# A minibinder on the surface of a ferredoxin

Our target was a bacterial ferredoxin, from the family of iron-sulfur proteins that carry electrons.

Here is its sequence: MAGGGSVSAPSTEANGKRGPRGTVVIDAERCKGCELCIPACPPEVLRMSSNRNASGYLLPELLEGCTGCGACLMVCPDFCFEVYRFDPKAAEGA

And here is the 87-residue minibinder we started from: PSVKDRMIRVLEEVMRIFEENDLPARKRRSFRYQLMFVLYGDFRGMRRMYLMVVHLKLQRFREEVESRRVKRRLLRLIREVERLQQQ

Predicted structure:
């Protein structure tokens, strides 16, 4: 359950205490500002920023809450995203 | 064969191109996510947008590939996606 620790909730974590389950790294120079990644992001953690790359295109920026699902990489025609999912065991050990 | 089946065949051929060539892993993952979406996602509900995205991705991929043989294979796949867009 998204709002708490249900029996079928992600992992075995206690309710309410979830960090991001992943992150993305954005290759700014490949971005052409098409904005397709914005509506594709299920937790809605991407938005266009005021920053531009060297070619003058506005860039997206990452907010908190990425799940590492890969939808942004799937829809990006310029392949701008590297997607990482956090290993709960490794994250606890770090 | 259905539009879904034909799209699966297109994406499987893309995966074979990655298997046979030393091409960037990020692009391979992007197309693999596409294949997973066709197999398990809401392809029918998002068919038009999905085909548009795949078409654009194939064009951009083709522009960056240096091998003429790979470019030719990609062009055939682009044409197949265009045929699917007309259905």
């Amino acid at each position: 359950m998204a709002g708490g620790g249900s029996v079928s909730a992600p992992s075995t974590e206690a309710n309410g205490k979830r960090g991001p389950r992943g992150t993305v790294v954005i290759d700014a120079e490949r971005c052409k500002g098409c904005e397709l990644c914005i509506p594709a992001c299920p937790p809605e953690v991407l938005r266009m920023s005021s920053n531009r790359n060297a070619s003058g295109y506005l860039l997206p920026e990452l907010l908190e809450g990425c799940t590492g699902c890969g939808a942004c990489l799937m829809v990006c025609p310029d392949f701008c995203f590297e997607v990482y999912r956090f290993d709960p065991k490794a994250a606890e050990g770090a | 064969p259905s539009v879904k089946d034909r799209m699966i065949r297109v994406l499987e051929e893309v995966m074979r191109i990655f298997e046979e060539n030393d091409l960037p892993a990020r692009k391979r993952r992007s197309f693999r996510y596409q294949l997973m979406f066709v197999l398990y996602g809401d392809f029918r509900g998002m068919r038009r947008m999905y085909l548009m995205v795949v078409h654009l991705k194939l064009q951009r991929f083709r522009e960056e590939v240096e091998s003429r043989r790979v470019k030719r294979r990609l062009l055939r796949l682009i044409r197949e996606v265009e045929r699917l867009q007309q259905q």

The site centred on a hydrophobic stretch of the target: Leu73, Met74 and Val75 in a helix, then Pro77 and Phe79 in a loop. Around it lay the charged Asp27, Arg30, Lys32, Asp78 and Glu82. The binder faced this surface with its second and third helices.

Every structure and outcome you will meet here was computed, and none was measured. In each round, a script mutated the best design so far, which I will call the template.

## Helix 2 and the hydrophobic patch

Round 1 was S30M. The binder's Ser30, on helix 2, lay against target Leu73 and Phe79 and hydrogen-bonded to the Leu73 backbone. The predicted loss was large. No reliable pose remained, plausibly because methionine needed more room and had no hydroxyl for that bond.

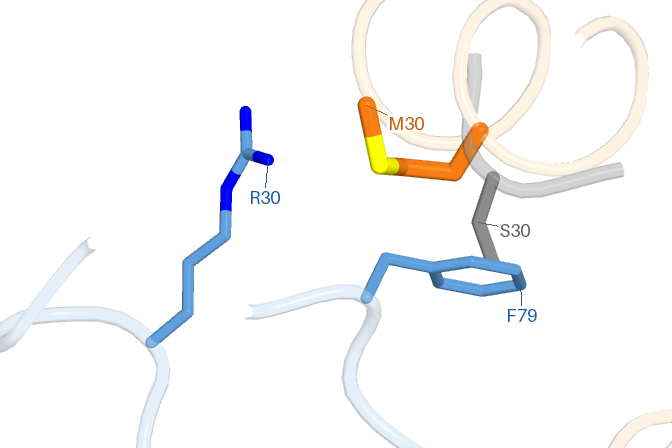
S30M with target Arg30 and Phe79 in blue, the old side chain in gray and the new in orange, and the old binder laid onto the new pose. In every panel, a dashed line is a polar contact in that particular model; the text follows the consensus of the predictions, so the two can differ.

Round 2 tried F37I further along helix 2, where the binder's phenylalanine rested on target Met74. The variant ranked far lower and could not be placed with confidence. Sulfur pairs well with aromatic rings, and a shorter, branched isoleucine probably made a poor substitute for that flat face.

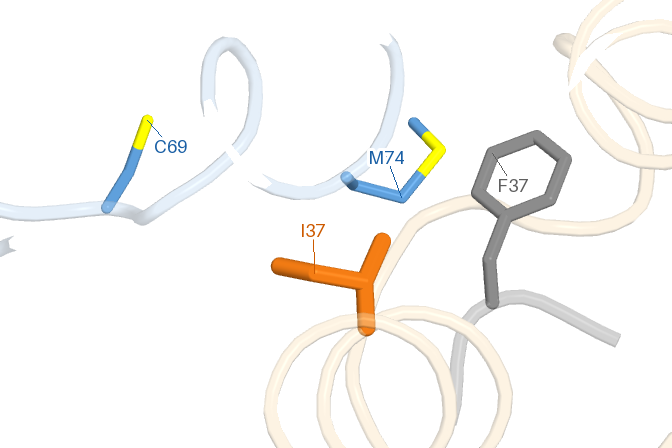
F37I, shown with target Cys69 and Met74.

In round 3, Q34K replaced another helix 2 neighbour of target Met74. It came out far behind in the prediction, with no trustworthy interface to inspect. A full positive charge may have been costly beside so hydrophobic a patch.

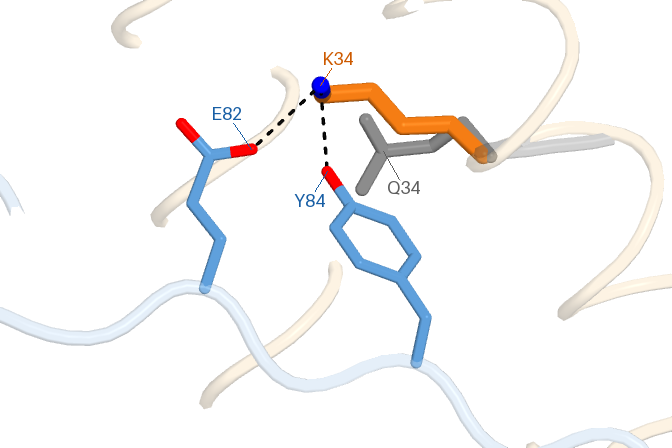
Q34K with target Glu82 and Tyr84, the old binder overlaid on the new pose.

## Helix 1 and the charged rim

Round 4 took us to helix 1 with K4R, where the binder's lysine had no lasting contact with the target. The predicted effect was positive, and Arg4 entered the template. It made no lasting contact either, so the interface did not explain the gain.

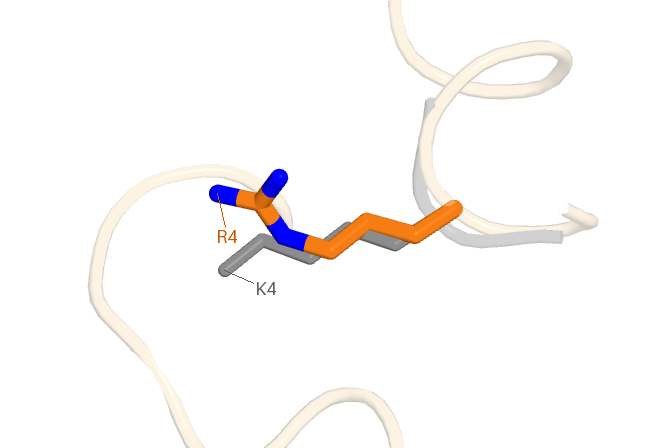
K4R, with no target residue near enough to draw.

Round 5 combined R26A and K57L. On helix 2, binder Arg26 formed salt bridges with target Asp27 and Glu82, hydrogen-bonded to the Phe79 backbone, and lay against Leu73, Phe79 and Phe81. On helix 3, binder Lys57 bonded to the backbone of target Met74 and touched Pro77 and Phe79. The pair brought a large predicted loss, leaving the pose uncertain. Neither new side chain could supply those polar bonds, though we cannot say which mattered more.

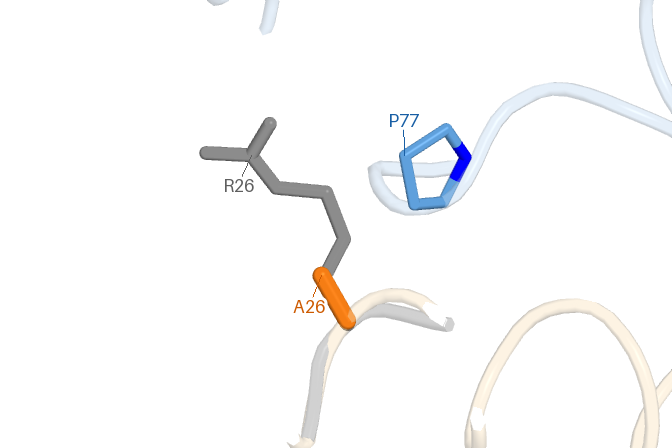
R26A with target Pro77, the old binder superimposed on the new pose.

Round 6, E64D, shortened the helix 3 glutamate that formed a salt bridge with target Arg30. This design ranked lower. Asp64 only grazed Arg30, and binder Arg26 lost its contact with target Phe81. The charge was the same, so the bridge seemed to depend on glutamate's extra reach.

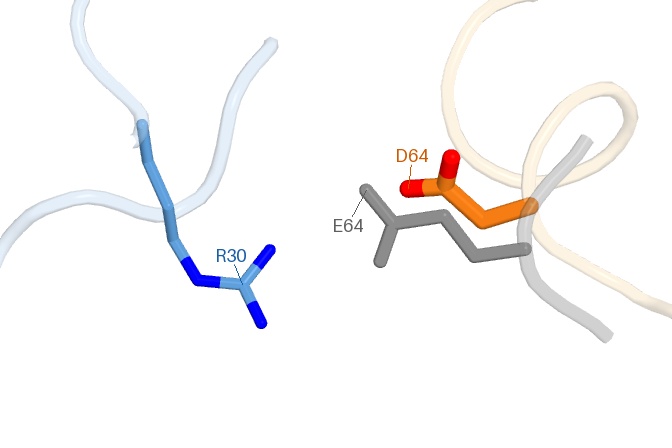
E64D, shown with target Arg30.

Round 7 paired R26E, reversing the binder's charge opposite target Asp27 and Glu82, with M49G, at a helix 3 residue that brushed target Leu36. The predicted effect was strongly negative, and no dependable pose emerged. Repulsion between acids was a likely contributor, but glycine could also have loosened the helix.

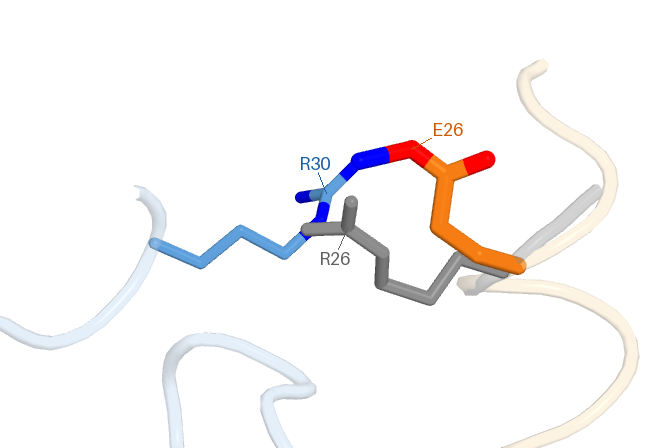
R26E with target Arg30, the old binder laid onto the new pose.

In round 8 came R29I and R60M. Binder Arg29, on helix 2, was salt-bridged to target Glu82. Binder Arg60, on helix 3, bridged to target Asp78 and leaned on Pro77, near the like-charged Lys32. The variant fell far behind in the prediction, without a convincing placement. Losing charge pairing on both helices may have been too much, although neither mutation was tested alone.

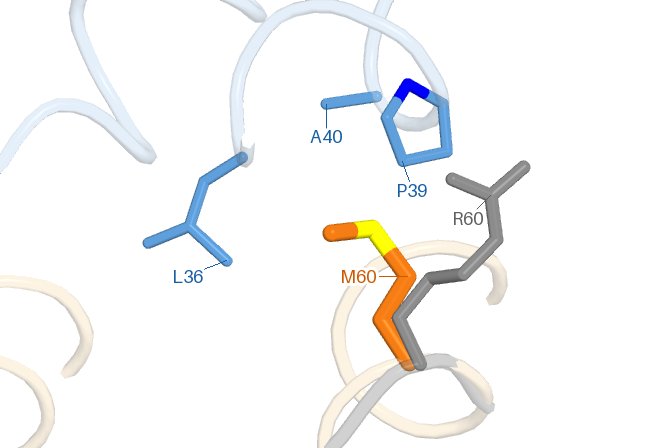
R60M with target Leu36, Pro39 and Ala40, the old binder overlaid on the new pose.

Round 9 joined Y33N to E64I. The binder's Tyr33, on helix 2, covered target Gly70, Leu73 and Met74, while its Glu64 paired with target Arg30. There was a large predicted loss, and the docking became uncertain. The missing aromatic surface, the missing salt bridge or both could have been responsible.

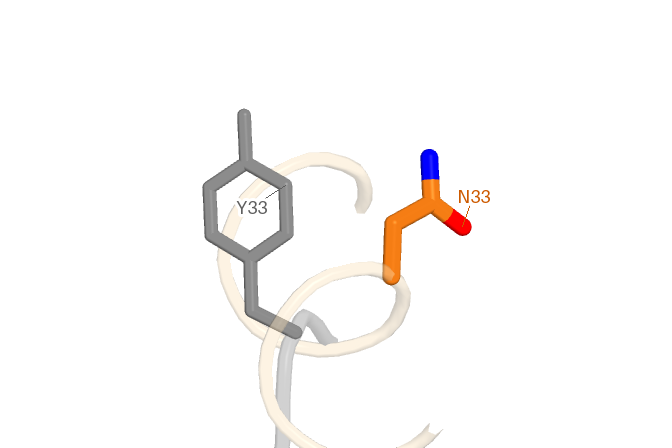
Y33N, with the old binder laid onto the new pose and no target residue near enough to draw.

## Around target Met74, Phe79 and Leu36

Round 10 made Q34A and F61R, at binder residues touching target Met74 from helix 2 and Phe79 from helix 3, respectively. The design ranked far lower and had no reliable pose. Trimming one side chain and charging the other probably spoiled the cover over the patch, in proportions we cannot separate.

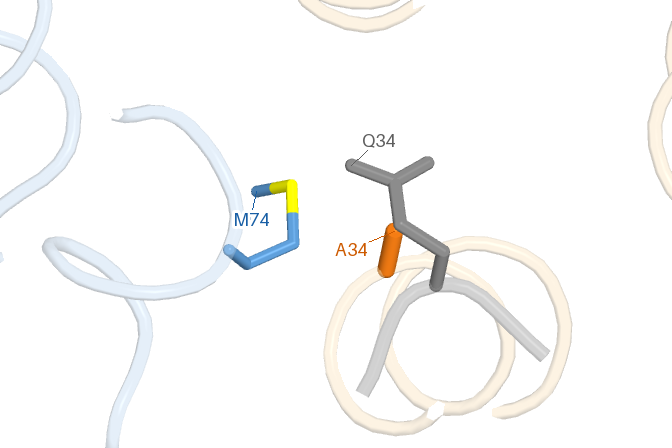
Q34A, shown with target Met74.

Round 11 changed that same glutamine beside target Met74 on its own, with Q34R. The predicted loss was again large, and the binder's position was unresolved. Arginine and lysine had now fared alike, suggesting that this spot did not suit a long, positive side chain.

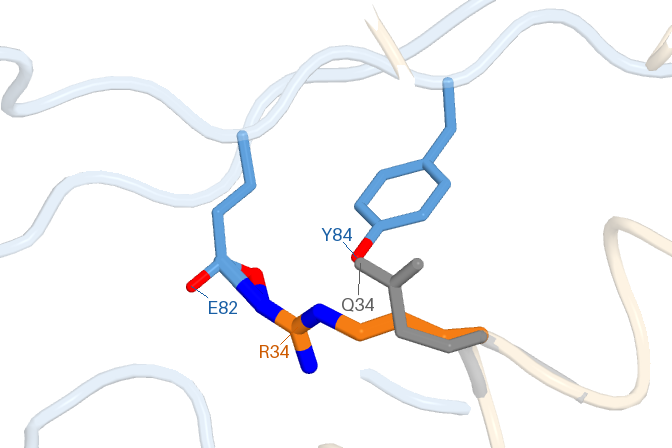
Q34R with target Glu82 and Tyr84, the old binder superimposed on the new pose.

Round 12 was M52K, on helix 3, where the methionine only skimmed target Leu36. The predicted effect was strongly negative. No credible pose was left, which so faint a contact hardly explained. Perhaps the methionine supported the binder's own fold.

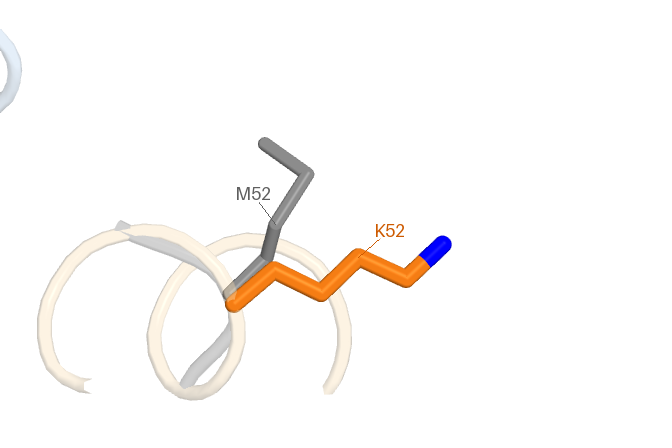
M52K, with the old binder overlaid on the new pose and no target residue close enough to show.

Round 13, S30N, returned to the binder serine that sat against target Leu73 and Phe79 and bonded to the Leu73 backbone. It came out far behind in the prediction, with no secure placement. Asparagine can donate hydrogen bonds, yet it fared like methionine, which pointed to size as the shared problem.

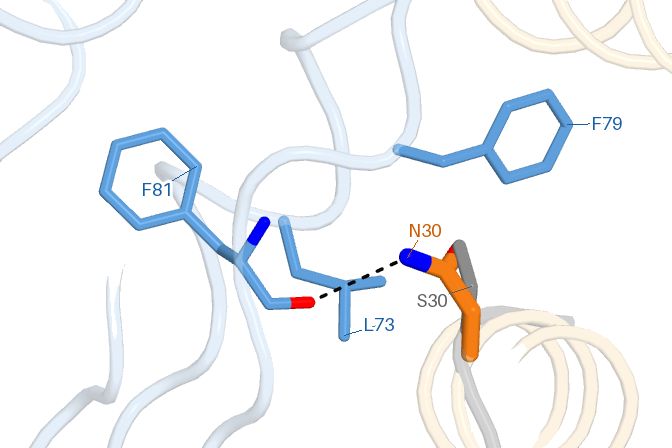
S30N with target Leu73, Phe79 and Phe81, the old binder laid onto the new pose.

Round 14 tried K27M on helix 2, where the binder's lysine touched target Phe79 and sat near the like-charged Arg30. The design ranked higher and became the template. Met27 kept the Phe79 contact, probably while relieving repulsion. Elsewhere, binder Phe37, Met49 and Tyr50 picked up target Ala71, Val75 and Met74, respectively. Binder Arg26 drew away from target Leu73 and Phe81, and binder Tyr33 from Met74.

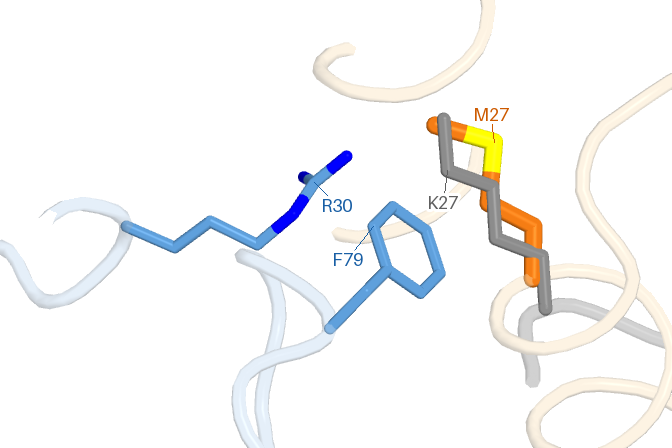
K27M, shown with target Arg30 and Phe79.

Round 15 combined Q34N on helix 2 with Y50M on helix 3, both at residues resting on target Met74. The result was a predicted gain, and both were carried forward. Asn34 now hydrogen-bonded to the Met74 backbone, while Met50 stayed against that residue. Binder Arg26 regained target Leu73, and binder Tyr33 regained Met74. The recent contacts with target Ala71 and Val75 lapsed, as did Arg26's packing against Glu82, though their salt bridge remained. The shorter, neutral amide may have fitted the backbone better, but Met50 could equally have supplied the gain.

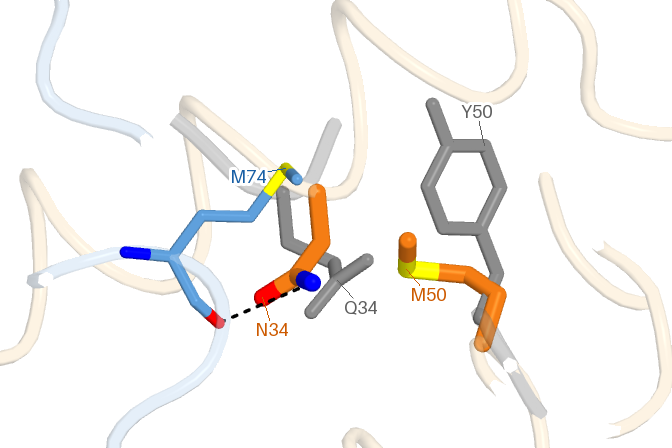
Q34N and Y50M, shown with target Met74.

## Along the target's exposed backbone

Round 16, S30A, removed the hydroxyl through which binder Ser30 bonded to the backbone of target Leu73. The predicted effect was negative, though milder than for the earlier replacements here. Ala30 still nestled against Leu73 and Phe79, without the bond, and binder Arg26 traded packing on target Leu73 for Glu82. I would infer that small size preserved the fit, while the hydroxyl added something more.

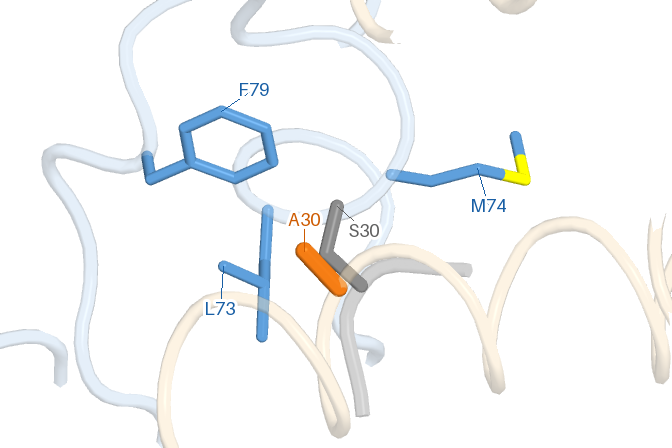
S30A, shown with target Leu73, Met74 and Phe79.

Round 17 was K57I, at the helix 3 lysine that lay across target Pro77 and Phe79 and bonded to the Met74 backbone. The variant ranked far lower. The binder took a different pose, with Ile57 against target Val75. Lysine offers a long hydrocarbon stem and a hydrogen-bonding tip, and hydrophobicity alone apparently could not replace that combination.

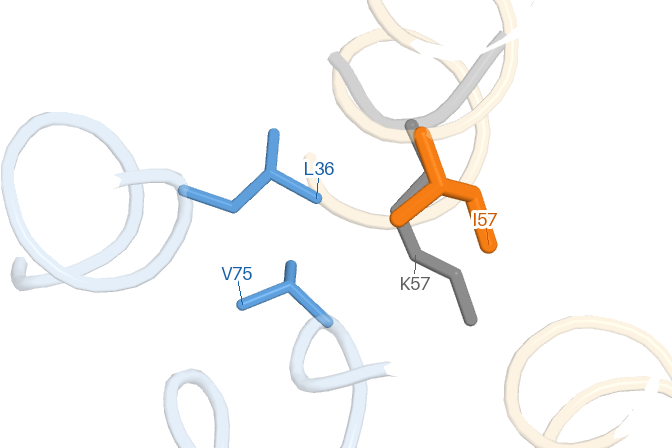
K57I with target Leu36 and Val75, the old binder overlaid on the new pose.

Round 18 paired M27W, at the binder methionine touching target Phe79, with K57M, at the lysine bonded to the target's Met74 backbone. It came out far behind in the prediction. The pose changed, putting Trp27 against target Leu36 and Pro77, and Met57 against Val75. Like leucine and isoleucine, methionine lacked lysine's polar tip, although tryptophan's bulk may also have contributed.

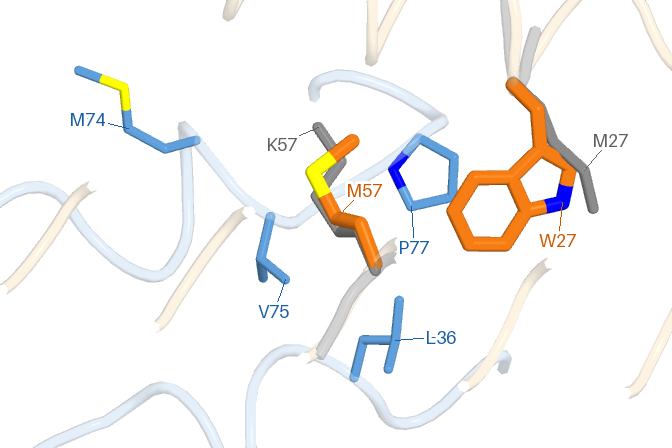
K57M and M27W with target Leu36, Met74, Val75 and Pro77, the old binder laid onto the new pose.

## The whole interface

The best design was the template from round 15, carrying K4R, K27M, Q34N and Y50M. It ranked far higher than the start, and its interface was predicted with confidence.

Here is its sequence: PSVRDRMIRVLEEVMRIFEENDLPARMRRSFRYNLMFVLYGDFRGMRRMMLMVVHLKLQRFREEVESRRVKRRLLRLIREVERLQQQ

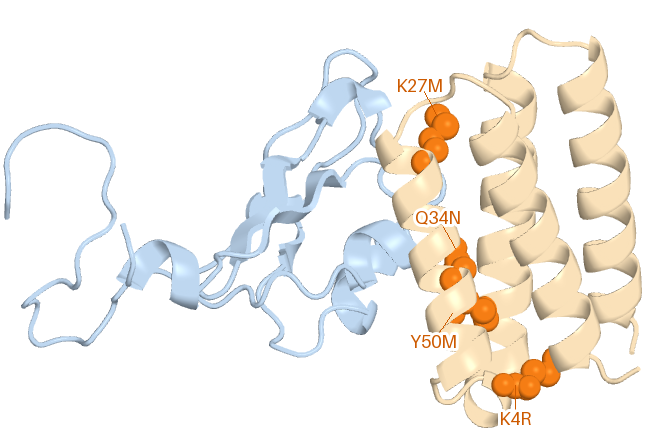
The final complex, with the target in pale blue, the binder in pale orange and side chains that differ from the start as orange spheres.

So what did this target want? At the centre, the predictions favored hydrogen bonds to its backbone: binder Ser30 to target Leu73, binder Asn34 and Lys57 to Met74, and binder Arg26 to Phe79. Position 30 did best small and with a hydroxyl, position 34 with a neutral amide, and position 57 with lysine.

Around those bonds, the favored design provided hydrophobic cover, with binder Tyr33, Phe37 and Met50 on target Met74, and binder Met27 and Phe31 on target Phe79. At the rim it matched charges: binder Arg26, Arg29 and Arg60 faced the target's acids, and binder Glu64 reached target Arg30. Those three binder arginines were only changed alongside other residues, so their individual shares remained uncertain.

The predictions argued against bulk at binder position 30, a positive charge at 27, 34 or 52, isoleucine in place of the ring at 37, a purely hydrophobic side chain at 57, and a shorter acid at 64.